Mutating a nanobody against a Rickettsia AsnC/Lrp domain protein

A helical tyrosine, covered by the starting nanobody's CDR3 loop, marked the site on the target, a Rickettsia protein containing an AsnC/Lrp transcription regulator ligand binding domain. All structures and outcomes here were computed predictions, untested by experiment.

Target sequence: MKKKENEQIYKTAFQGLSYIVIRFKKIDFDIILPFIKKFINLDKSCVHIYTDSFLVNIAIMIPELREKVIPFLKKTKSPYLKEIQALNH

Starting nanobody, numbered sequentially along the chain: QVQLVESGGGSVQAGGSLRLSCVASGDTFSIRLLGWFRQAPGKEREGVAALITSDGSTYYADSVKGRFTVSLDNAKNTVYLQMNSLKPEDTALYYCAAIALSSDPDNPFLPELYWGQGTQVTVSA

Computed backbone of the complex, before any changes:
Amino acid sequence: MKKKENEQIYKTAFQGLSYIVIRFKKIDFDIILPFIKKFINLDKSCVHIYTDSFLVNIAIMIPELREKVIPFLKKTKSPYLKEIQALNH
Amino acid sequence: QVQLVESGGGSVQAGGSLRLSCVASGDTFSIRLLGWFRQAPGKEREGVAALITSDGSTYYADSVKGRFTVSLDNAKNTVYLQMNSLKPEDTALYYCAAIALSSDPDNPFLPELYWGQGTQVTVSA
Repeated sequence: MKKKENEQIYKTAFQGLSYIVIRFKKIDFDIILPFIKKFINLDKSCVHIYTDSFLVNIAIMIPELREKVIPFLKKTKSPYLKEIQALNH
Repeated sequence: QVQLVESGGGSVQAGGSLRLSCVASGDTFSIRLLGWFRQAPGKEREGVAALITSDGSTYYADSVKGRFTVSLDNAKNTVYLQMNSLKPEDTALYYCAAIALSSDPDNPFLPELYWGQGTQVTVSA
């Protein structure tokens, strides 16, 4: 019930953050890091998927943050981890 | 949805060259990463080369740097892997992969991973 309403709020927030990453190719990682840590373990359903998707978008679009994001992609057990690691050379 | 079809595999002697092609079709403007991966028998699949479509930047595994070149022809929606100075250890099944962003209005920007069927490269001593 209320979990599903919170899930939609988190989905919308991470979609907005992904848009900023894709559009502007820039984000302050130190500001977003506490939110990543909070949500990476919060829920196994849509929140986990959107957290992982946001991290993947950072890794693709912002090369200087790629190394910082990879440990979190390992934590999410991202299905894109090997493809992202191919960019790390 | 994206479909990937590889071609150009074959058998060559060490020191030879091959050029792999991967034709992308479907929602190709959504593709953000195009890559080449390979898997030799009994080994894990490994990244070989990758290209980011937004800025054209390229990345290579250390084992292929200076020998392999990845490139993209946007007009043909085709990514190439030029493989020069081939070695027997390059023998593997080579896969094209793409990460595209979902255009679903309910789930925008979700990554979607697509794979081709693979093309065999065999390098004899």

That tyrosine was target Y80. The binder's CDR3 also reached target Q15, Y19 and Y50, while its other loops and framework lay against target R66, E83 and L87. All mutations were in the binder.

In step 1, with I52L, I99P, L101Q and L113A, predicted affinity fell sharply. The original side chains had touched target L87, I60, I22, Y80 and E83. The variant could not be placed reliably, and no single mutation could be blamed.

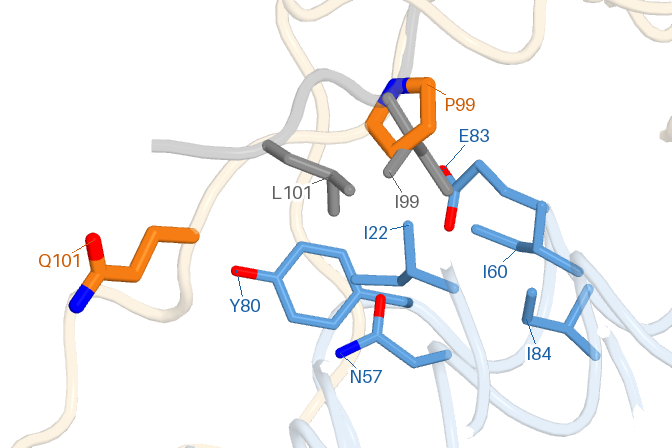
I99P and L101Q laid onto the earlier pose, with old side chains gray, new ones orange and target residues, including I22, I60 and Y80, blue. Throughout, dashed lines are the polar contacts of just the one model drawn; the text counts only contacts that most of the models share.

Step 2 introduced P111V, and what we saw was tighter predicted binding. In CDR3, valine kept proline's packing against target S53, V56 and Y80 and its backbone hydrogen bond to Y80, and added one to S53, plausibly through the amide hydrogen that proline lacks. Binder R32, L33 and I52 also settled against target I60. This became the running best.

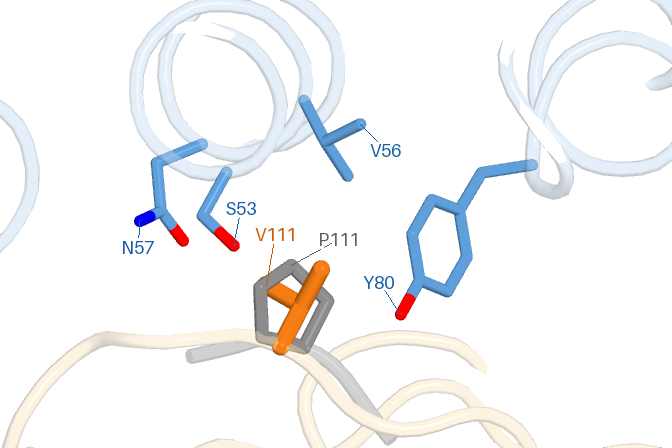
P111V beside target S53, V56, N57 and Y80.

In terms of predicted binding, F109G in step 3 was a setback from the running best. Glycine kept the CDR3 backbone bond to target N57, but removing the ring uncovered target Q15, S18, Y19 and I22, the likely cost.

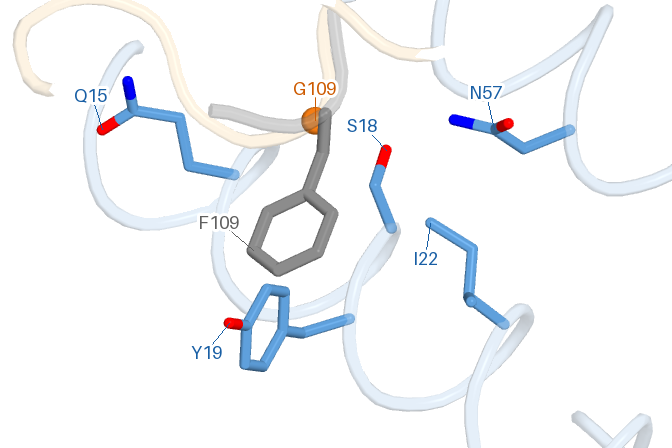
F109G beside target Q15, S18, Y19 and I22.

Step 4 evaluated R32Y, L101F, P108I and L110E. This binder was predicted to bind far more weakly than the running best and had no dependable pose. Replacing the leucine against target I49 and Y50 with a charge may have hurt, but the partners of target I60, I22 and Q15 changed too.

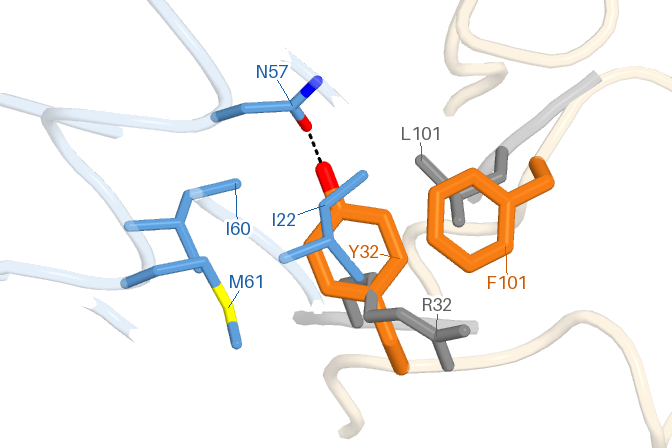
R32Y and L101F beside target I22, N57, I60 and M61.

In step 5, Y59T, N107L, F109Y and L110I left the binder holding less tightly, by prediction. Binder positions 109 and 110 kept their contacts. Threonine traded a hydrogen bond to target R66 for one to the target A86 backbone, and leucine lost asparagine's bonds to target K11 and Y50. These polar losses were plausible causes, though not isolated.

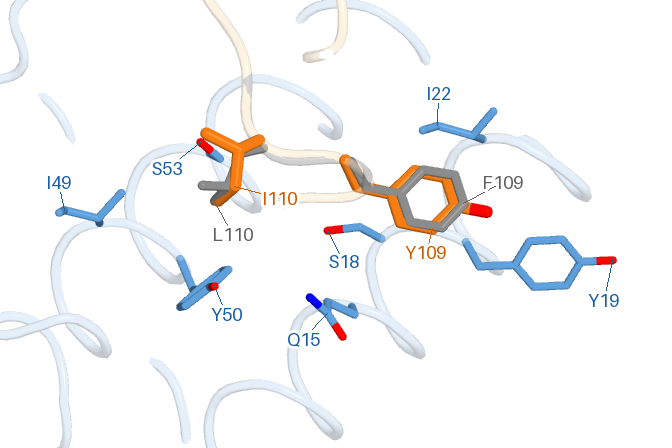
F109Y and L110I beside target Y19, I22, I49 and Y50.

In step 6, Y59N, L101F, L110F and E112I appeared to impair modelled binding severely. Asparagine bonded to the target L87 backbone instead of R66, and binder F110 lay on target I49 and S53, leaving Y50. Binder F101 still met target I22, and position 112 still only grazed target Y80. These modest shifts did not explain so large a drop.

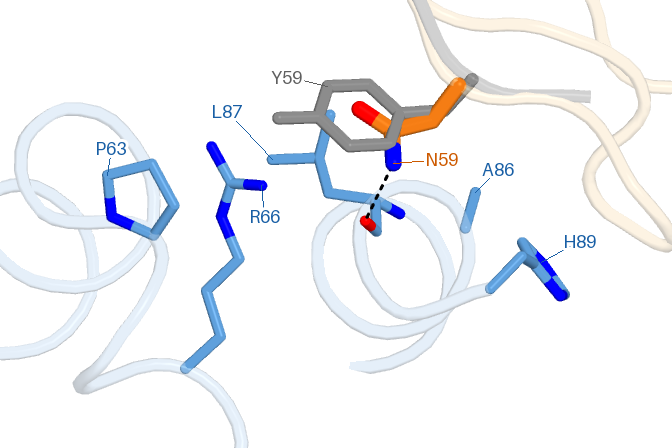
Y59N beside target R66, A86, L87 and H89.

With Y59E in step 7, predicted affinity decreased. In CDR2, glutamate replaced tyrosine's hydrogen bond to target R66 with a salt bridge and stayed against target L87. Complementary charge apparently did not make up for the aromatic ring.

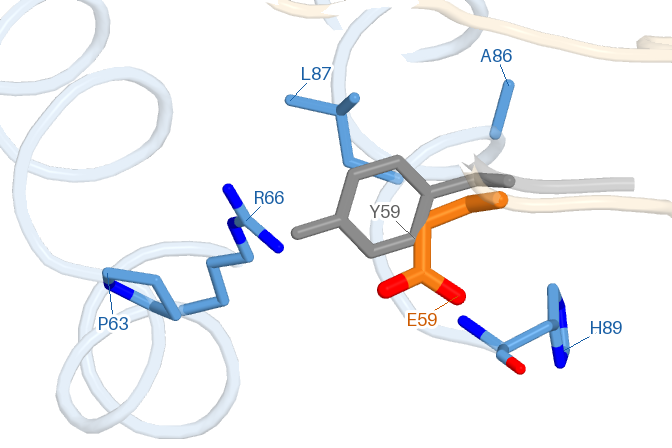
Y59E beside target R66, A86, L87 and H89.

When step 8 introduced N107D, predicted binding held about steady. The CDR3 aspartate kept the hydrogen bond to target Y50 and turned the one to target K11 into a salt bridge, while binder P108 slipped off target Q15. These changes may have cancelled out. The running best kept asparagine.

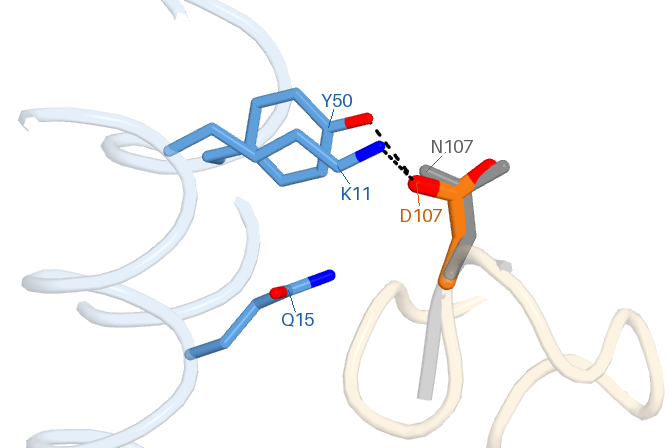
N107D beside target K11, Q15 and Y50.

For predicted binding, Y59R in step 9 was a move backward. Arginine still touched target L87 and bonded to its backbone, but put a positive charge near target R66, where tyrosine had made a hydrogen bond. Binder I52 also left target I60. Since both charges had fared worse, losing tyrosine probably mattered beyond any repulsion.

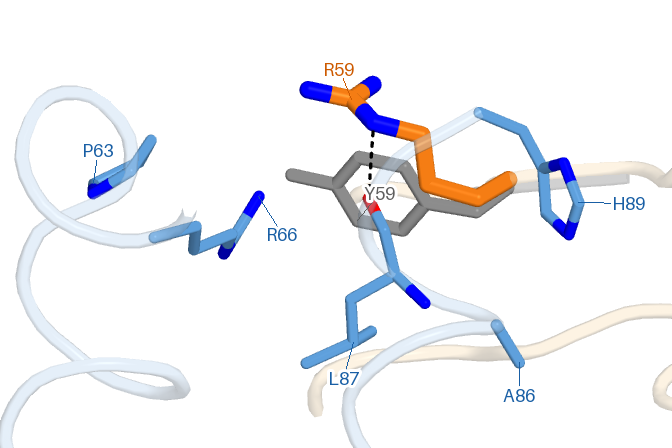
Y59R beside target R66, A86, L87 and H89.

Step 10 evaluated L113E. This binder was expected to bind much more weakly than the running best, and its placement was uncertain. The CDR3 leucine had rested on target Y80 and E83, so glutamate presumably removed nonpolar cover while bringing two acids together.

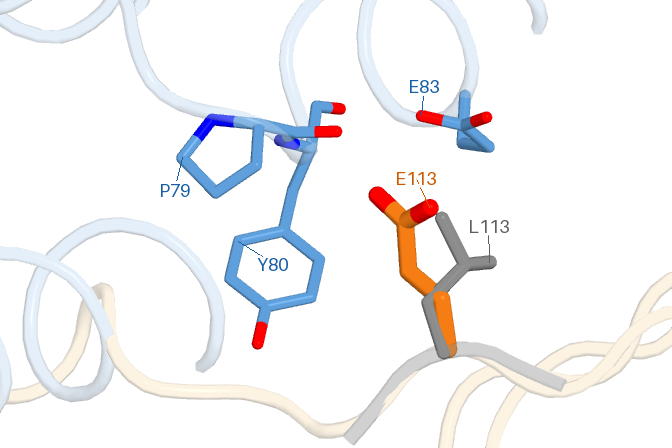
L113E laid onto the earlier pose, beside target P79, Y80 and E83.

In step 11, L33D left the binder with a far looser predicted hold and no trustworthy pose. The CDR1 leucine had touched target I60 and L87, hydrophobic neighbours unlikely to compensate a short, charged aspartate for shedding its water.

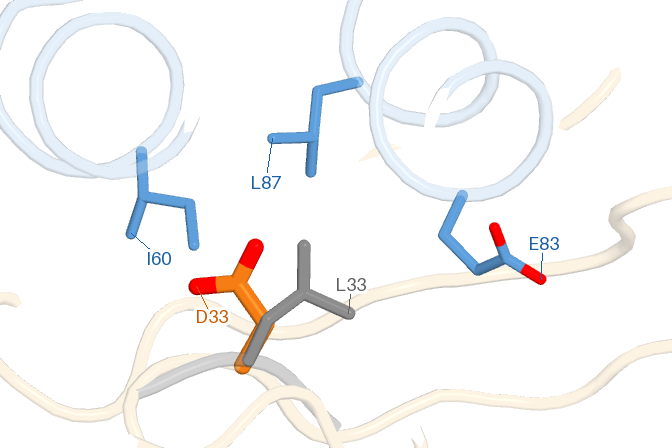
L33D laid onto the earlier pose, beside target I60, E83 and L87.

In step 12, L101M, N107T, F109L and V111F appeared to impair computed binding greatly, and no reliable complex emerged. Phenylalanine may have been too bulky for valine's place against target S53, V56 and Y80, but the other CDR3 mutations could equally have contributed.

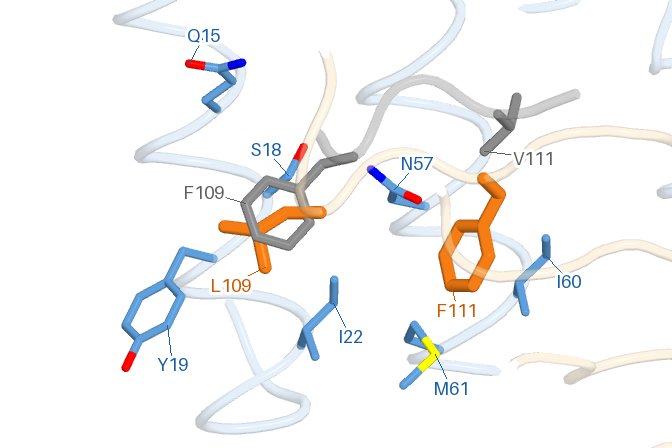
F109L and V111F beside target Y19, I22, N57 and I60.

With I99W, N107V, F109Y and L110V in step 13, predicted affinity declined. Tryptophan kept isoleucine's contacts with target V56, I60 and Y80 and extended to E83, I84 and L87. However, binder V107 lost the hydrogen bonds to target K11 and Y50, and binder V110 only brushed target I49 and Y50. Broader packing in one place apparently did not offset the other changes.

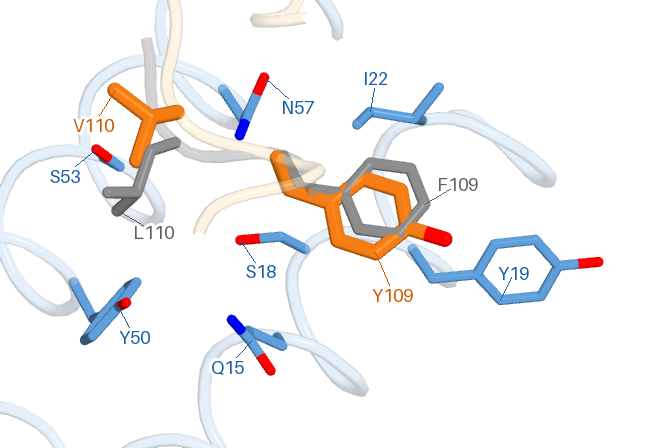
F109Y and L110V beside target Y19, I22, Y50 and S53.

Step 14 introduced F109I, and we saw much looser predicted binding. Isoleucine retained target Q15, S18, I22 and the backbone bond to N57, but missed Y19, and binder P108 lost target Q15. Lost packing alone could not explain a result worse than glycine's, so perhaps branching near the backbone strained the loop.

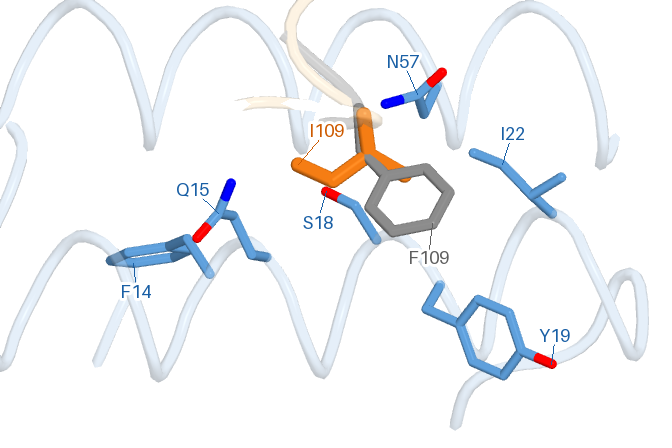
F109I beside target Q15, S18, Y19 and I22.

In terms of modelled binding, I52Y, F109M, L110E and L113K in step 15 were a large setback. Lysine formed a salt bridge with target E83, and tyrosine exchanged target L87 for R66. Methionine missed target Q15 and Y19, and glutamate scarcely reached target I49 and Y50. Binder E44 also lost its salt bridge to target K82, and binder V111 its bond to target S53. The blame could not be apportioned.

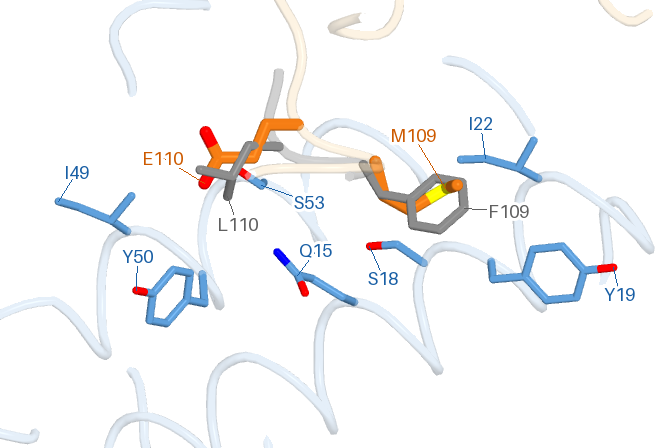
F109M and L110E beside target Q15, Y19, I49 and Y50.

Step 16 evaluated L33M, S103T, P108Y and F109G. This binder was predicted to bind more strongly than the running best and replaced it, carrying all four mutations forward. Binder Y108 lay against target Q15 and Y19 and made a backbone hydrogen bond to Q15, which proline had only touched. Binder G109 kept its bond to target N57.

Because F109G alone had hurt, the new tyrosine may have taken over part of the missing ring's role, though no variant isolated this. Binder M33 also exchanged target I60 for E83 while keeping L87, and binder T103, like the serine before it, made no lasting contact.

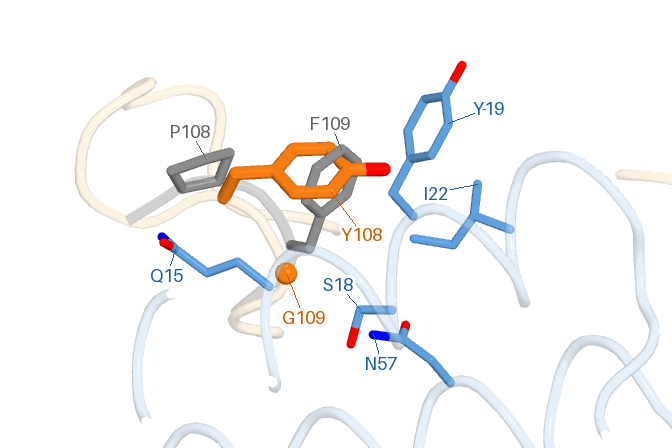
F109G and P108Y beside target Q15, Y19, I22 and N57.

In step 17, Y59V left the binder with a weaker predicted grip. Valine touched target L87 and H89 but gave up tyrosine's packing and hydrogen bond with target R66, and binder M33 came away from target E83. A small nonpolar group seemed unable to span this patch.

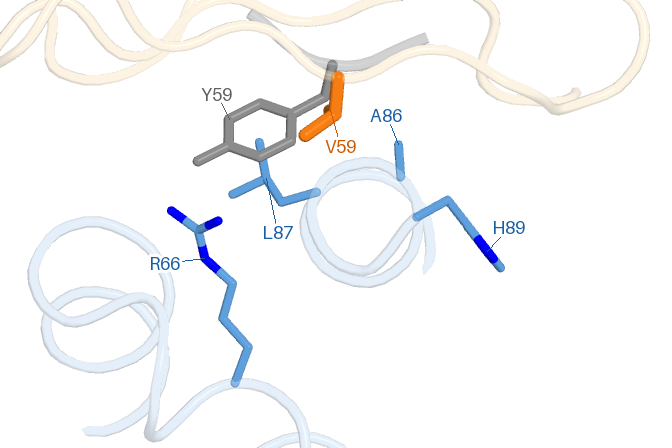
Y59V beside target R66, A86, L87 and H89.

The overall best came from step 16. It carried L33M, S103T, P108Y, F109G and P111V, had a confidently modelled interface, and was predicted to bind far better than the start.

Final sequence: QVQLVESGGGSVQAGGSLRLSCVASGDTFSIRMLGWFRQAPGKEREGVAALITSDGSTYYADSVKGRFTVSLDNAKNTVYLQMNSLKPEDTALYYCAAIALSTDPDNYGLVELYWGQGTQVTVSA

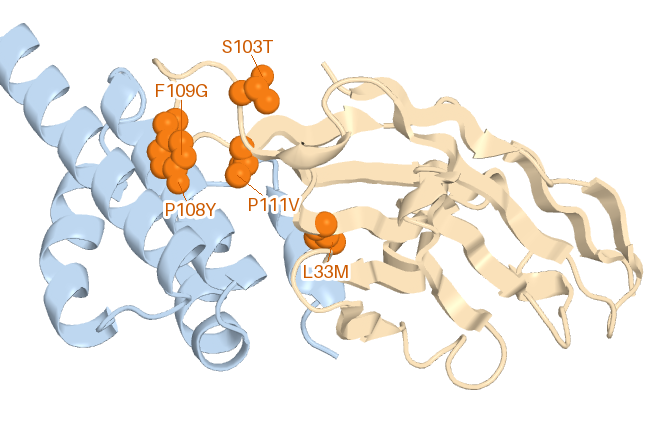
The final complex, with the target pale blue, the binder pale orange and side chains that differ from the start as orange spheres.

The predictions favored a CDR3 held by backbone hydrogen bonds, with binder V111 against target S53, V56 and Y80. They also favored an aromatic ring on target Q15 and Y19, supplied by binder F109 or, in the best design, Y108 beside G109. Tyrosine was preferred at binder position 59, spanning target R66 and L87, while position 107 accepted asparagine or aspartate as a partner for target Y50. The best design kept nonpolar side chains at binder positions 33, 52, 99, 101, 110 and 113, though only 33 and 113 were tested singly.

The predictions argued against acids at binder positions 33 and 113, isoleucine at 109, and removing that position's ring with nothing to replace it. No variant that gained a salt bridge improved on the running best.